Q: The target is a bacterial acetyltransferase: MNANVITADIRYTDWLISHDPHVPAHWVKRCLSAGEYIITLTDAEPAGFLRYSWFWGVIPYMDMIWVIPQYRRRGIGGLLFQRWETAMREQQATQLMTSSVADEKEPQQFHRSNGFREAGAISFGKFQPQSEVFLIKDL

The starting binder is a nanobody: EVQLVESGGGQVETGGSLRLSCQASGSILEFTNLAWFRQRPGKEREFVATIDLLINTETYGSSVKGRFTISRDNAKSTVYLQMNSLKPEDTAVYYCYAGRGRDQSWGQGTQVTVSS

In silico complex, binder last:
């Protein structure tokens, strides 16, 4: 199995809309145009993605990391994160940020294994009933 | 939690048309996007059409553009998919989707079978 990690371009629009339904189609397109999607290709097929943004314009924020179920537990999430962290360090970032739903243990374990620590939680009320735990990593 | 129930699936010949409906148990105006997805035999689920409620714009998958139309009736809390010029490749289970942030609602699916 040969995995490659790249910055996504418009070729992947349909695939990303299919696999990142948390955001509307215009947001997928916006992130693509800004170079804010990283994807893995396994045997030339998309297998996972990382979408990010810039919190306050200065803190890279991992919005979403996702791997096709059949490719999980094969280190693809780690490759996506490592590529992203490397790219953010090259852009002079001094801190990374991410979040996950408070009662989802597997995402939180993934973040802790990548060097994040909890930094607080936010209740979004009706928009999202479960609290969101925010995590930071100093670079 | 908003429940979504699809209807209107069935068997149709190549070149035919079907109209799918998706009834929501609450207002569809609470969501930021509405969509139809499908899962063809042996394939992963793929998007078919979506309405972006923030900018009121429709987006279609490349395989259905020009043949399918997504629409809605806010008063009836219903989302529609008009499927024209159907092909055997359109055979799939079709799912209604409504999203708001991390909250997602999916229907149970309706089977569409397009025969030669």
């Amino acid at each position: 199995m040969n995995a490659n990690v790249i910055t996504a371009d418009i070729r992947y629009t349909d695939w990303l809309i299919s696999h990142d339904p948390h955001v509307p189609a215009h947001w997928v397109k916006r992130c693509l145009s800004a170079g804010e999607y990283i994807i893995t290709l396994t045997d030339a097929e998309p297998a996972g993605f990382l979408r990010y943004s810039w919190f306050w314009g200065v803190i890279p924020y991992m919005d979403m990391i996702w791997v096709i179920p059949q490719y999980r537990r094969r280190g693809i999430g780690g490759l996506l994160f490592q590529r992203w962290e490397t790219a953010m360090r090259e852009q002079q970032a001094t801190q990374l940020m991410t979040s996950s739903v408070a009662d989802e243990k597997e995402p939180q374990q993934f973040h802790r294994s990548n060097g994040f620590r909890e930094a607080g939680a936010i209740s979004f009320g009706k928009f999202q009933p479960q609290s969101e735990v925010f995590l930071i990593k100093d670079l | 939690e908003v429940q979504l129930v699809e209807s209107g699936g069935g068997q149709v010949e190549t070149g035919g048309s079907l109209r799918l409906s998706c009834q929501a148990s609450g207002s569809i105006l609470e969501f930021t996007n509405l969509a139809w997805f499908r899962q063809r035999p042996g394939k992963e689920r793929e998007f078919v059409a979506t309405i972006d409620l923030l900018i009121n714009t429709e987006t279609y998958g490349s395989s259905v553009k020009g043949r399918f139309t997504i629409s809605r009736d806010n008063a009836k809390s219903t989302v529609y998919l008009q499927m024209n010029s159907l092909k055997p490749e359109d055979t799939a289970v079709y799912y209604c989707y409504a999203g708001r942030g991390r909250d997602q609602s999916w229907g149970q699916g309706t089977q569409v079978t397009v025969s030669s």

How does it sit?

A: Numbering runs sequentially along each chain, with no antibody scheme. The binder's framework, including Phe37, Glu44, Phe47 and Ser62, meets the target's helix from Asp14 to His19. CDR1 and CDR2 lie against target Pro24 and His26, while CDR3 reaches Pro21, His22, Phe127, Gln128 and Glu132. All structures and binding effects here are computed predictions, not laboratory measurements.

Q: The first step changes the binder's asparagine 33 to valine and aspartate 103 to valine. What happens?

A: Binding is predicted to weaken sharply. Asn33 in CDR1 rests on target Pro24, and Asp103 in CDR3 grazes Phe127 and Pro129. The variant has no reliable pose to explain the loss, and the starting design remains the baseline.

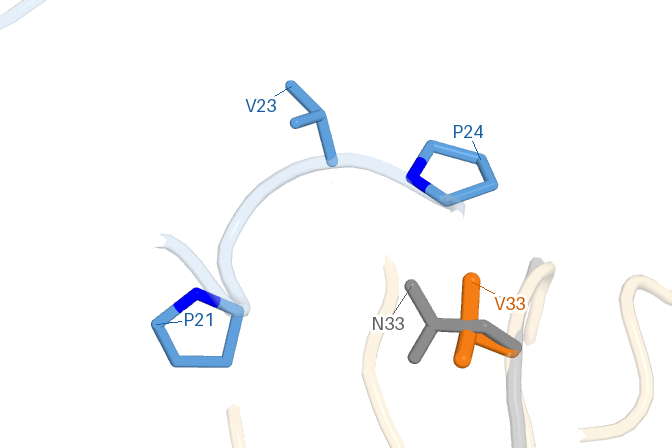
Asparagine 33 to valine, overlaid on the earlier pose near target Pro21, Val23 and Pro24, with the old side chain gray, the new orange and target residues blue. In every panel, a dashed line is a polar contact in that particular model; a bond that most other predictions lack is treated as absent in the text.

Q: What about glycine 101 to tyrosine with arginine 102 to isoleucine, both in CDR3?

A: The modelled interaction gets stronger, making this the baseline. Gly101 only brushes the target, whereas Tyr101 lies against His22, Val23 and Phe127 and hydrogen-bonds to the backbones of His22 and Asp63. Ile102 gives up arginine's salt bridge to target Glu132, keeps contact with Gln128 and adds the target's Val101. The ring plausibly fills empty space, though the two swaps share the credit.

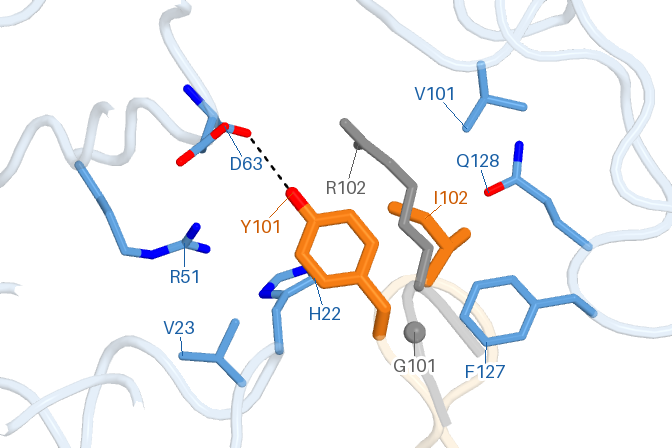
Glycine 101 to tyrosine and arginine 102 to isoleucine, with target His22, Val23, Asp63, Val101, Phe127 and Gln128.

Q: And threonine 59 to aspartate with glutamine 104 to alanine?

A: Predicted binding weakens greatly, so neither stays. Thr59 in CDR2 touches target Ala25 and hydrogen-bonds to Lys29, while Gln104 in CDR3 skims Pro21 and His22. Aspartate might seem a natural partner for lysine, but no dependable pose emerges to show such a pairing.

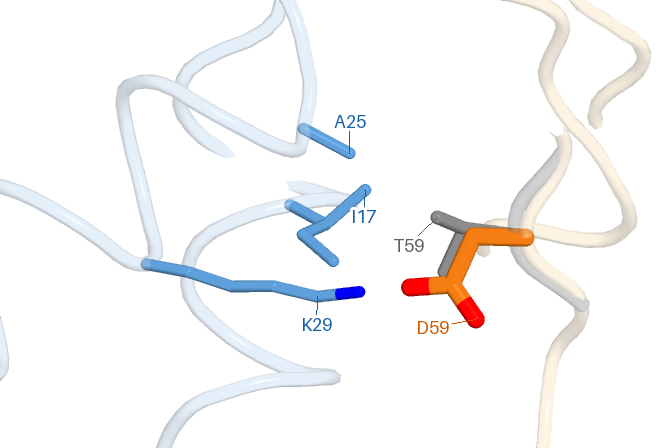
Threonine 59 to aspartate, overlaid on the earlier pose beside target Ile17, Ala25 and Lys29.

Q: How do aspartate 52 to asparagine and isoleucine 55 to threonine fare in CDR2?

A: They are predicted to weaken binding severely and are dropped. Asp52 lies against target Pro24 and His26, hydrogen-bonding to the latter, which Ile55 also touches. Losing both a charge and nonpolar surface beside that histidine may be costly, but the variant's placement is too uncertain to tell.

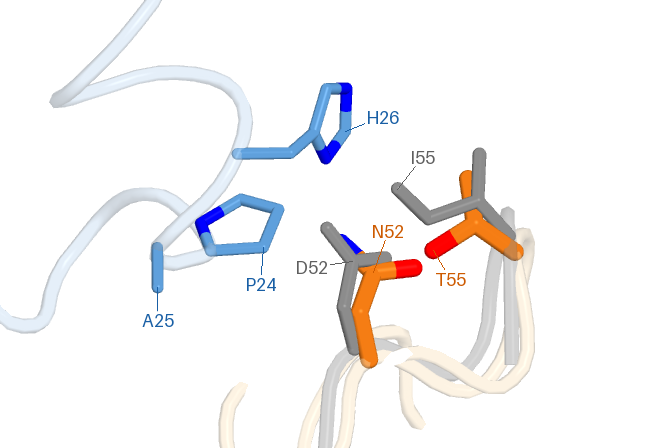
Aspartate 52 to asparagine and isoleucine 55 to threonine, overlaid on the earlier pose near target Pro24 and His26.

Q: What follows from threonine 32 to leucine and asparagine 33 to isoleucine in CDR1?

A: The modelled interaction gets far weaker, and the baseline stands. Thr32 grazes target Pro24; Asn33 rests on it and, in this baseline, hydrogen-bonds to Pro21's backbone. Isoleucine's side chain cannot make that bond, but without a trustworthy pose the cause stays open.

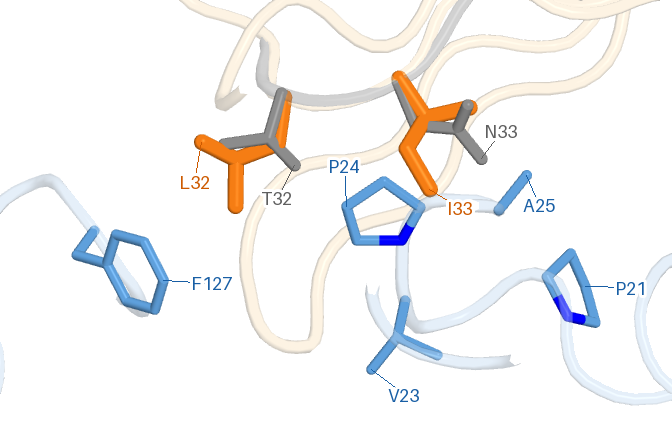
Threonine 32 to leucine and asparagine 33 to isoleucine, overlaid on the earlier pose near target Pro21 and Pro24.

Q: Next come isoleucine 55 to leucine and isoleucine 102 to arginine. The result?

A: This pair is predicted to strengthen binding and becomes the baseline. Leu55 sits against target His26 much as isoleucine does. Arg102 loses contact with Gln128, but keeps the target's Val101 and restores the Glu132 salt bridge. Charge pairing is a likely contributor, although leucine may help too.

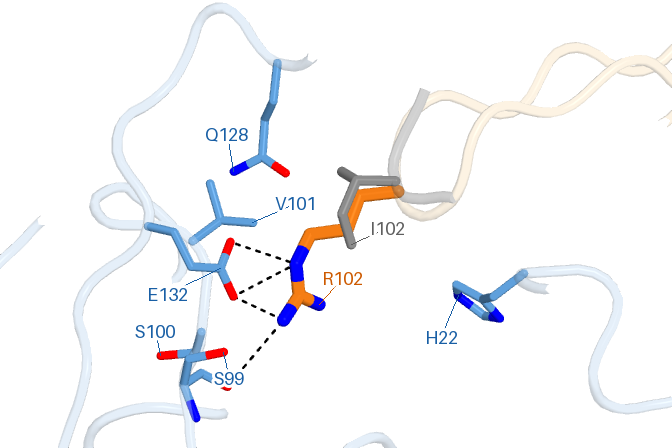
Isoleucine 102 to arginine, with target Val101, Gln128 and Glu132.

Q: What of asparagine 33 to threonine with arginine 100 to tyrosine?

A: Binding is expected to weaken markedly, and both are discarded. Asn33 has its contacts with target Pro21 and Pro24. Arg100 in CDR3 lies on Phe127 and hydrogen-bonds to the backbones of Lys126 and Phe127, which tyrosine's lone hydroxyl might struggle to match. No credible pose confirms that.

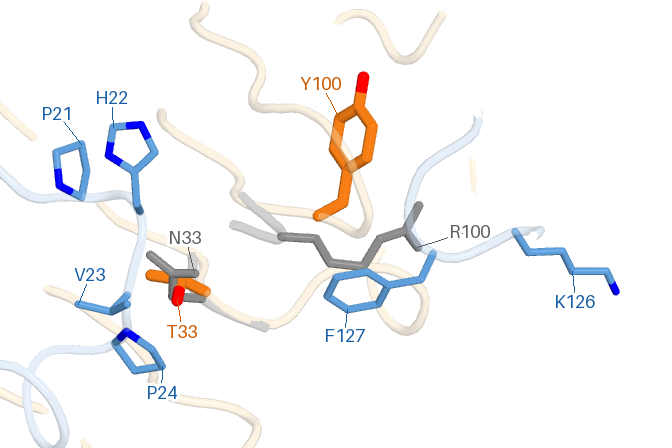
Asparagine 33 to threonine and arginine 100 to tyrosine, overlaid on the earlier pose near target Pro21, Pro24, Lys126 and Phe127.

Q: And arginine 100 to isoleucine with arginine 102 to leucine?

A: The modelled interaction gets much weaker, so the baseline holds. The nanobody docks differently, with Ile100 brushing target Arg73 and Phe110, and Leu102 against Arg72. The bonds to Lys126, Phe127 and Glu132 disappear, suggesting that the arginines help anchor the original pose.

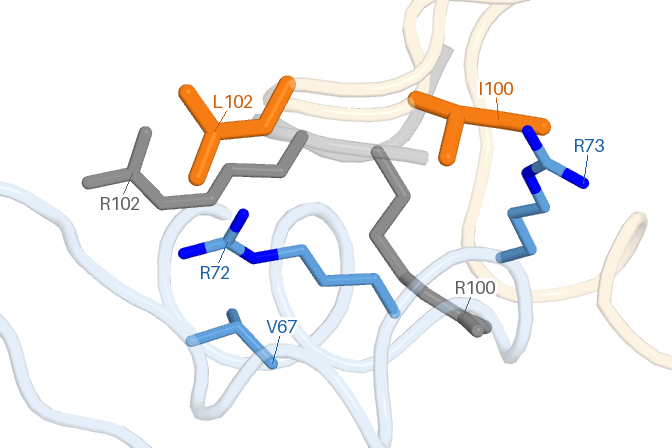
Arginine 100 to isoleucine and arginine 102 to leucine, with the old binder overlaid, near target Val67, Arg72 and Arg73.

Q: What do leucine 55 to serine and arginine 100 to tryptophan do?

A: Predicted binding weakens steeply, and neither is kept. The pose shifts again: Ser55 grazes target Arg89 instead of covering His26, and Trp100 meets Gly75 instead of Lys126 and Phe127. Serine offers little nonpolar surface and tryptophan has fewer hydrogen-bond donors than arginine, so either could be responsible.

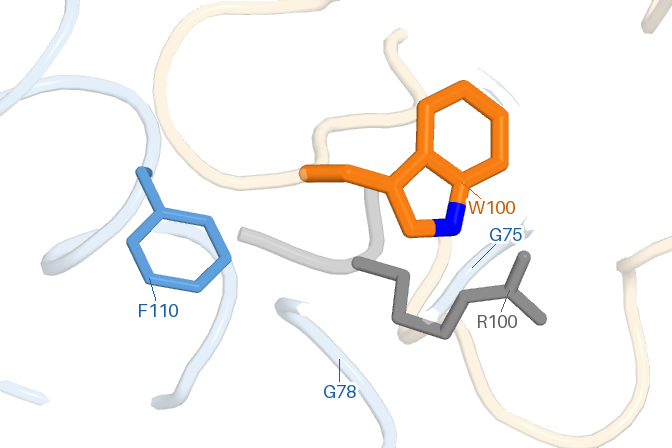
Arginine 100 to tryptophan, with the old binder overlaid, near target Gly75, Gly78 and Phe110.

Q: What happens with asparagine 33 to valine and aspartate 103 to valine on the present baseline?

A: The modelled interaction gets stronger, and both swaps are carried forward. Val33 loses the bond to target Pro21 but stays on Pro24, whose ring suits a nonpolar neighbour. Val103 lightly touches Phe127, Gln128 and Pro129, where Asp103 has no consistent contact, and binder Leu54 gains contact with His26. The same pair fares badly in the first step, so its value appears to depend on Tyr101, Leu55 or both.

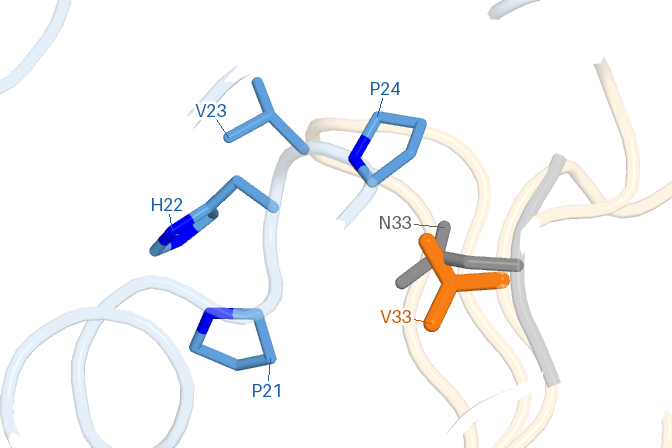
Asparagine 33 to valine, with target Pro21, His22, Val23 and Pro24.

Q: How about aspartate 52 to threonine and leucine 55 to threonine?

A: These are predicted to weaken binding, leaving the baseline unchanged. Thr52 keeps target Pro24 but loses both the packing and the hydrogen bond with His26. Thr55 makes no lasting contact, and binder Leu54 also leaves His26. Uncovering that histidine probably explains the decline.

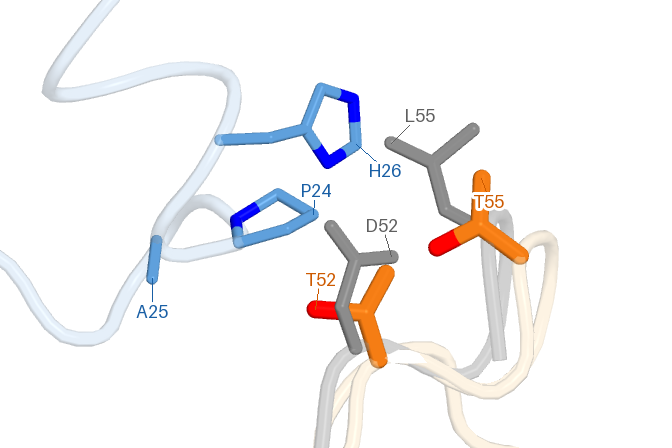
Aspartate 52 to threonine and leucine 55 to threonine, with target Pro24, Ala25 and His26.

Q: And aspartate 52 to tyrosine with arginine 102 to leucine?

A: Modelled binding becomes far weaker, so both are set aside. Asp52 bonds to target His26. In this baseline, Arg102 bonds to Ser99's backbone, touches the target's Val101 and Gln128, and pairs with Glu132. Both charges go at once, and with no convincing pose their effects cannot be separated.

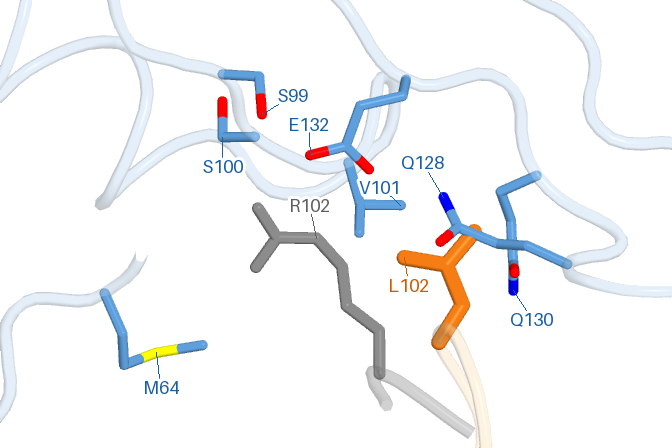
Arginine 102 to leucine, overlaid on the earlier pose near target Ser99, Val101, Gln128 and Glu132.

Q: What comes of threonine 59 to isoleucine and arginine 102 to tryptophan?

A: A large weakening of binding is predicted, and the baseline stays. Ile59 touches target Ala25 just as threonine does. Trp102 lies against His22, Met64 and Gln128, but forfeits the Ser99 bond and Glu132 salt bridge. Binder Gln104 gains His22, while Asp52 loses Pro24. The added bulk seems a poor substitute for arginine's polar contacts.

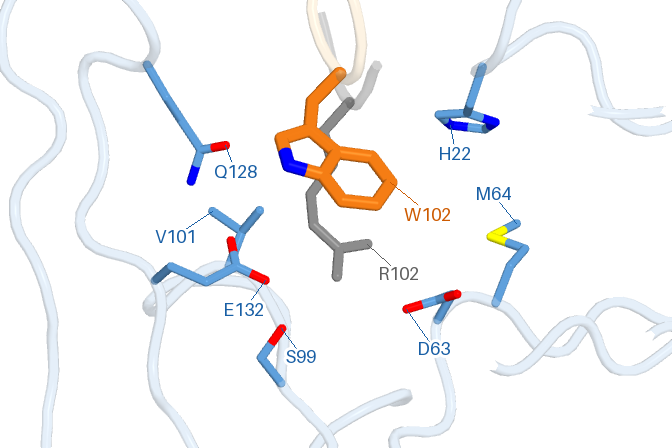
Arginine 102 to tryptophan, with target His22, Met64, Ser99, Gln128 and Glu132.

Q: What about tyrosine 101 to glutamine with glutamine 104 to methionine?

A: The modelled interaction gets weaker, and neither carries over. Gln101 retains backbone bonding with target His22 and contact with Phe127, but loses tyrosine's packing against His22, Val23 and Met64 and its bond to Asp63. Met104 settles against His22, and binder Arg102 adds a bond to Ser99 while packing less on Glu132. These gains apparently cannot replace the ring.

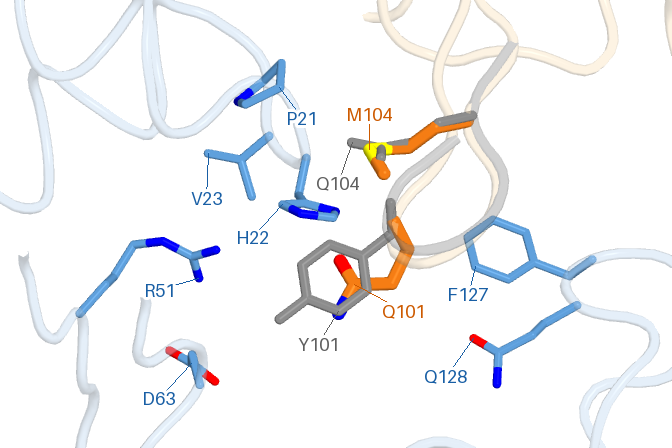
Tyrosine 101 to glutamine and glutamine 104 to methionine, with target His22, Val23, Asp63 and Phe127.

Q: And tyrosine 97 to leucine with arginine 100 to leucine, in CDR3?

A: Binding is predicted to weaken greatly, so the baseline remains. Tyr97 rests on target Pro21 and bonds to its backbone; Leu97 merely brushes it. Leu100 keeps Phe127 but loses arginine's backbone bonds. Binder Gln104 picks up Pro21, yet Asp52 loses Pro24, Leu54 loses His26, and Tyr101 loses its backbone bond with His22. Removing the polar anchors seems to loosen the wider interface.

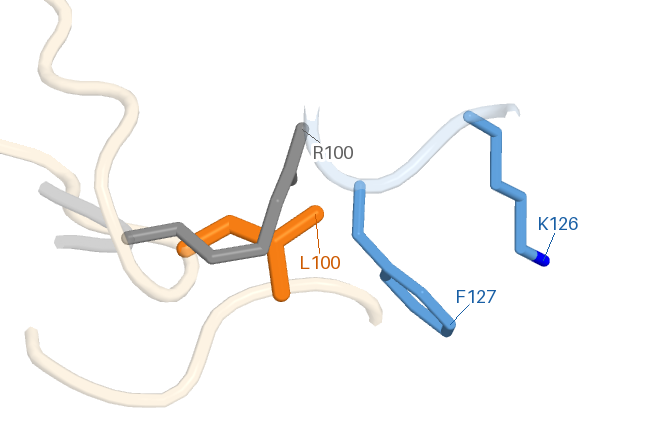
Arginine 100 to leucine, with target Lys126 and Phe127.

Q: How do valine 33 to glutamine and tyrosine 101 to leucine fare?

A: Predicted binding weakens, and both are left behind. Gln33 keeps target Pro24 and adds bonds to the backbones of Pro21, Val23 and Ala25. Leu101 keeps Phe127 and the His22 backbone bond, but loses tyrosine's other contacts. Binder Leu54 leaves His26, and Arg102 loses Ser99 and Gln128. Extra hydrogen bonds do not appear to offset those losses.

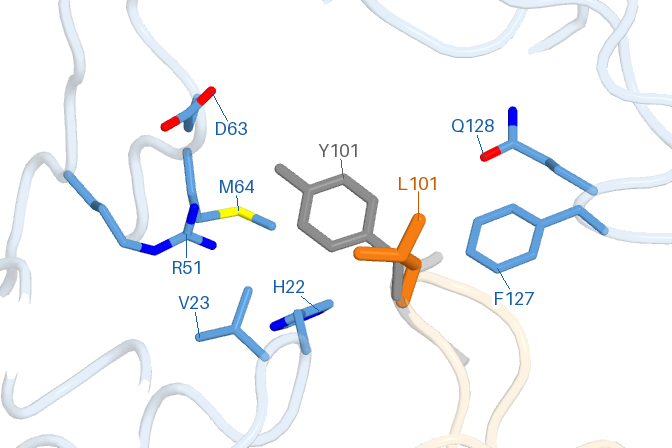
Tyrosine 101 to leucine, with target His22, Val23, Asp63, Met64 and Phe127.

Q: Which design is best overall?

A: It is the one from the tenth step: EVQLVESGGGQVETGGSLRLSCQASGSILEFTVLAWFRQRPGKEREFVATIDLLLNTETYGSSVKGRFTISRDNAKSTVYLQMNSLKPEDTAVYYCYAGRYRVQSWGQGTQVTVSS

It differs from the start at Val33, Leu55, Tyr101 and Val103. Its binding is predicted to be far stronger, with a confidently modelled interface.

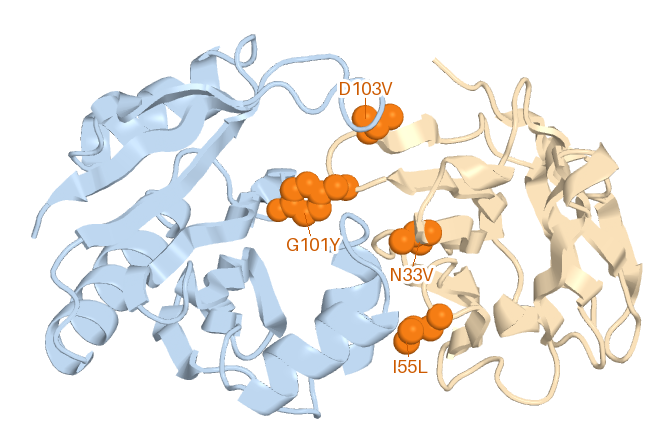
The final complex, with the target pale blue, the binder pale orange and the changed side chains as orange spheres.

Q: What does this target want from a binder?

A: The predictions favor a CDR3 that combines rings with polar anchors: Tyr97 on target Pro21, Tyr101 among His22, Val23, Met64 and Phe127, Arg100 bonding to the Lys126 and Phe127 backbones, and Arg102 pairing with Glu132. Around target His26 they favor the binder's Asp52 for hydrogen bonding, with leucines at 54 and 55 for nonpolar cover. Small nonpolar valines suit binder positions 33 and 103, but only in the later background. The framework contacts with the target's Asp14 to His19 helix persist, though no swap probes them.

The predictions disfavor replacing Arg100 with nonpolar or aromatic residues, removing Tyr101's ring, giving up Asp52, or putting small polar residues at 55. Position 102 tolerates isoleucine in one pairing, while variants with leucine or tryptophan there fare badly. Because every step pairs two swaps, these single-position preferences remain inferences.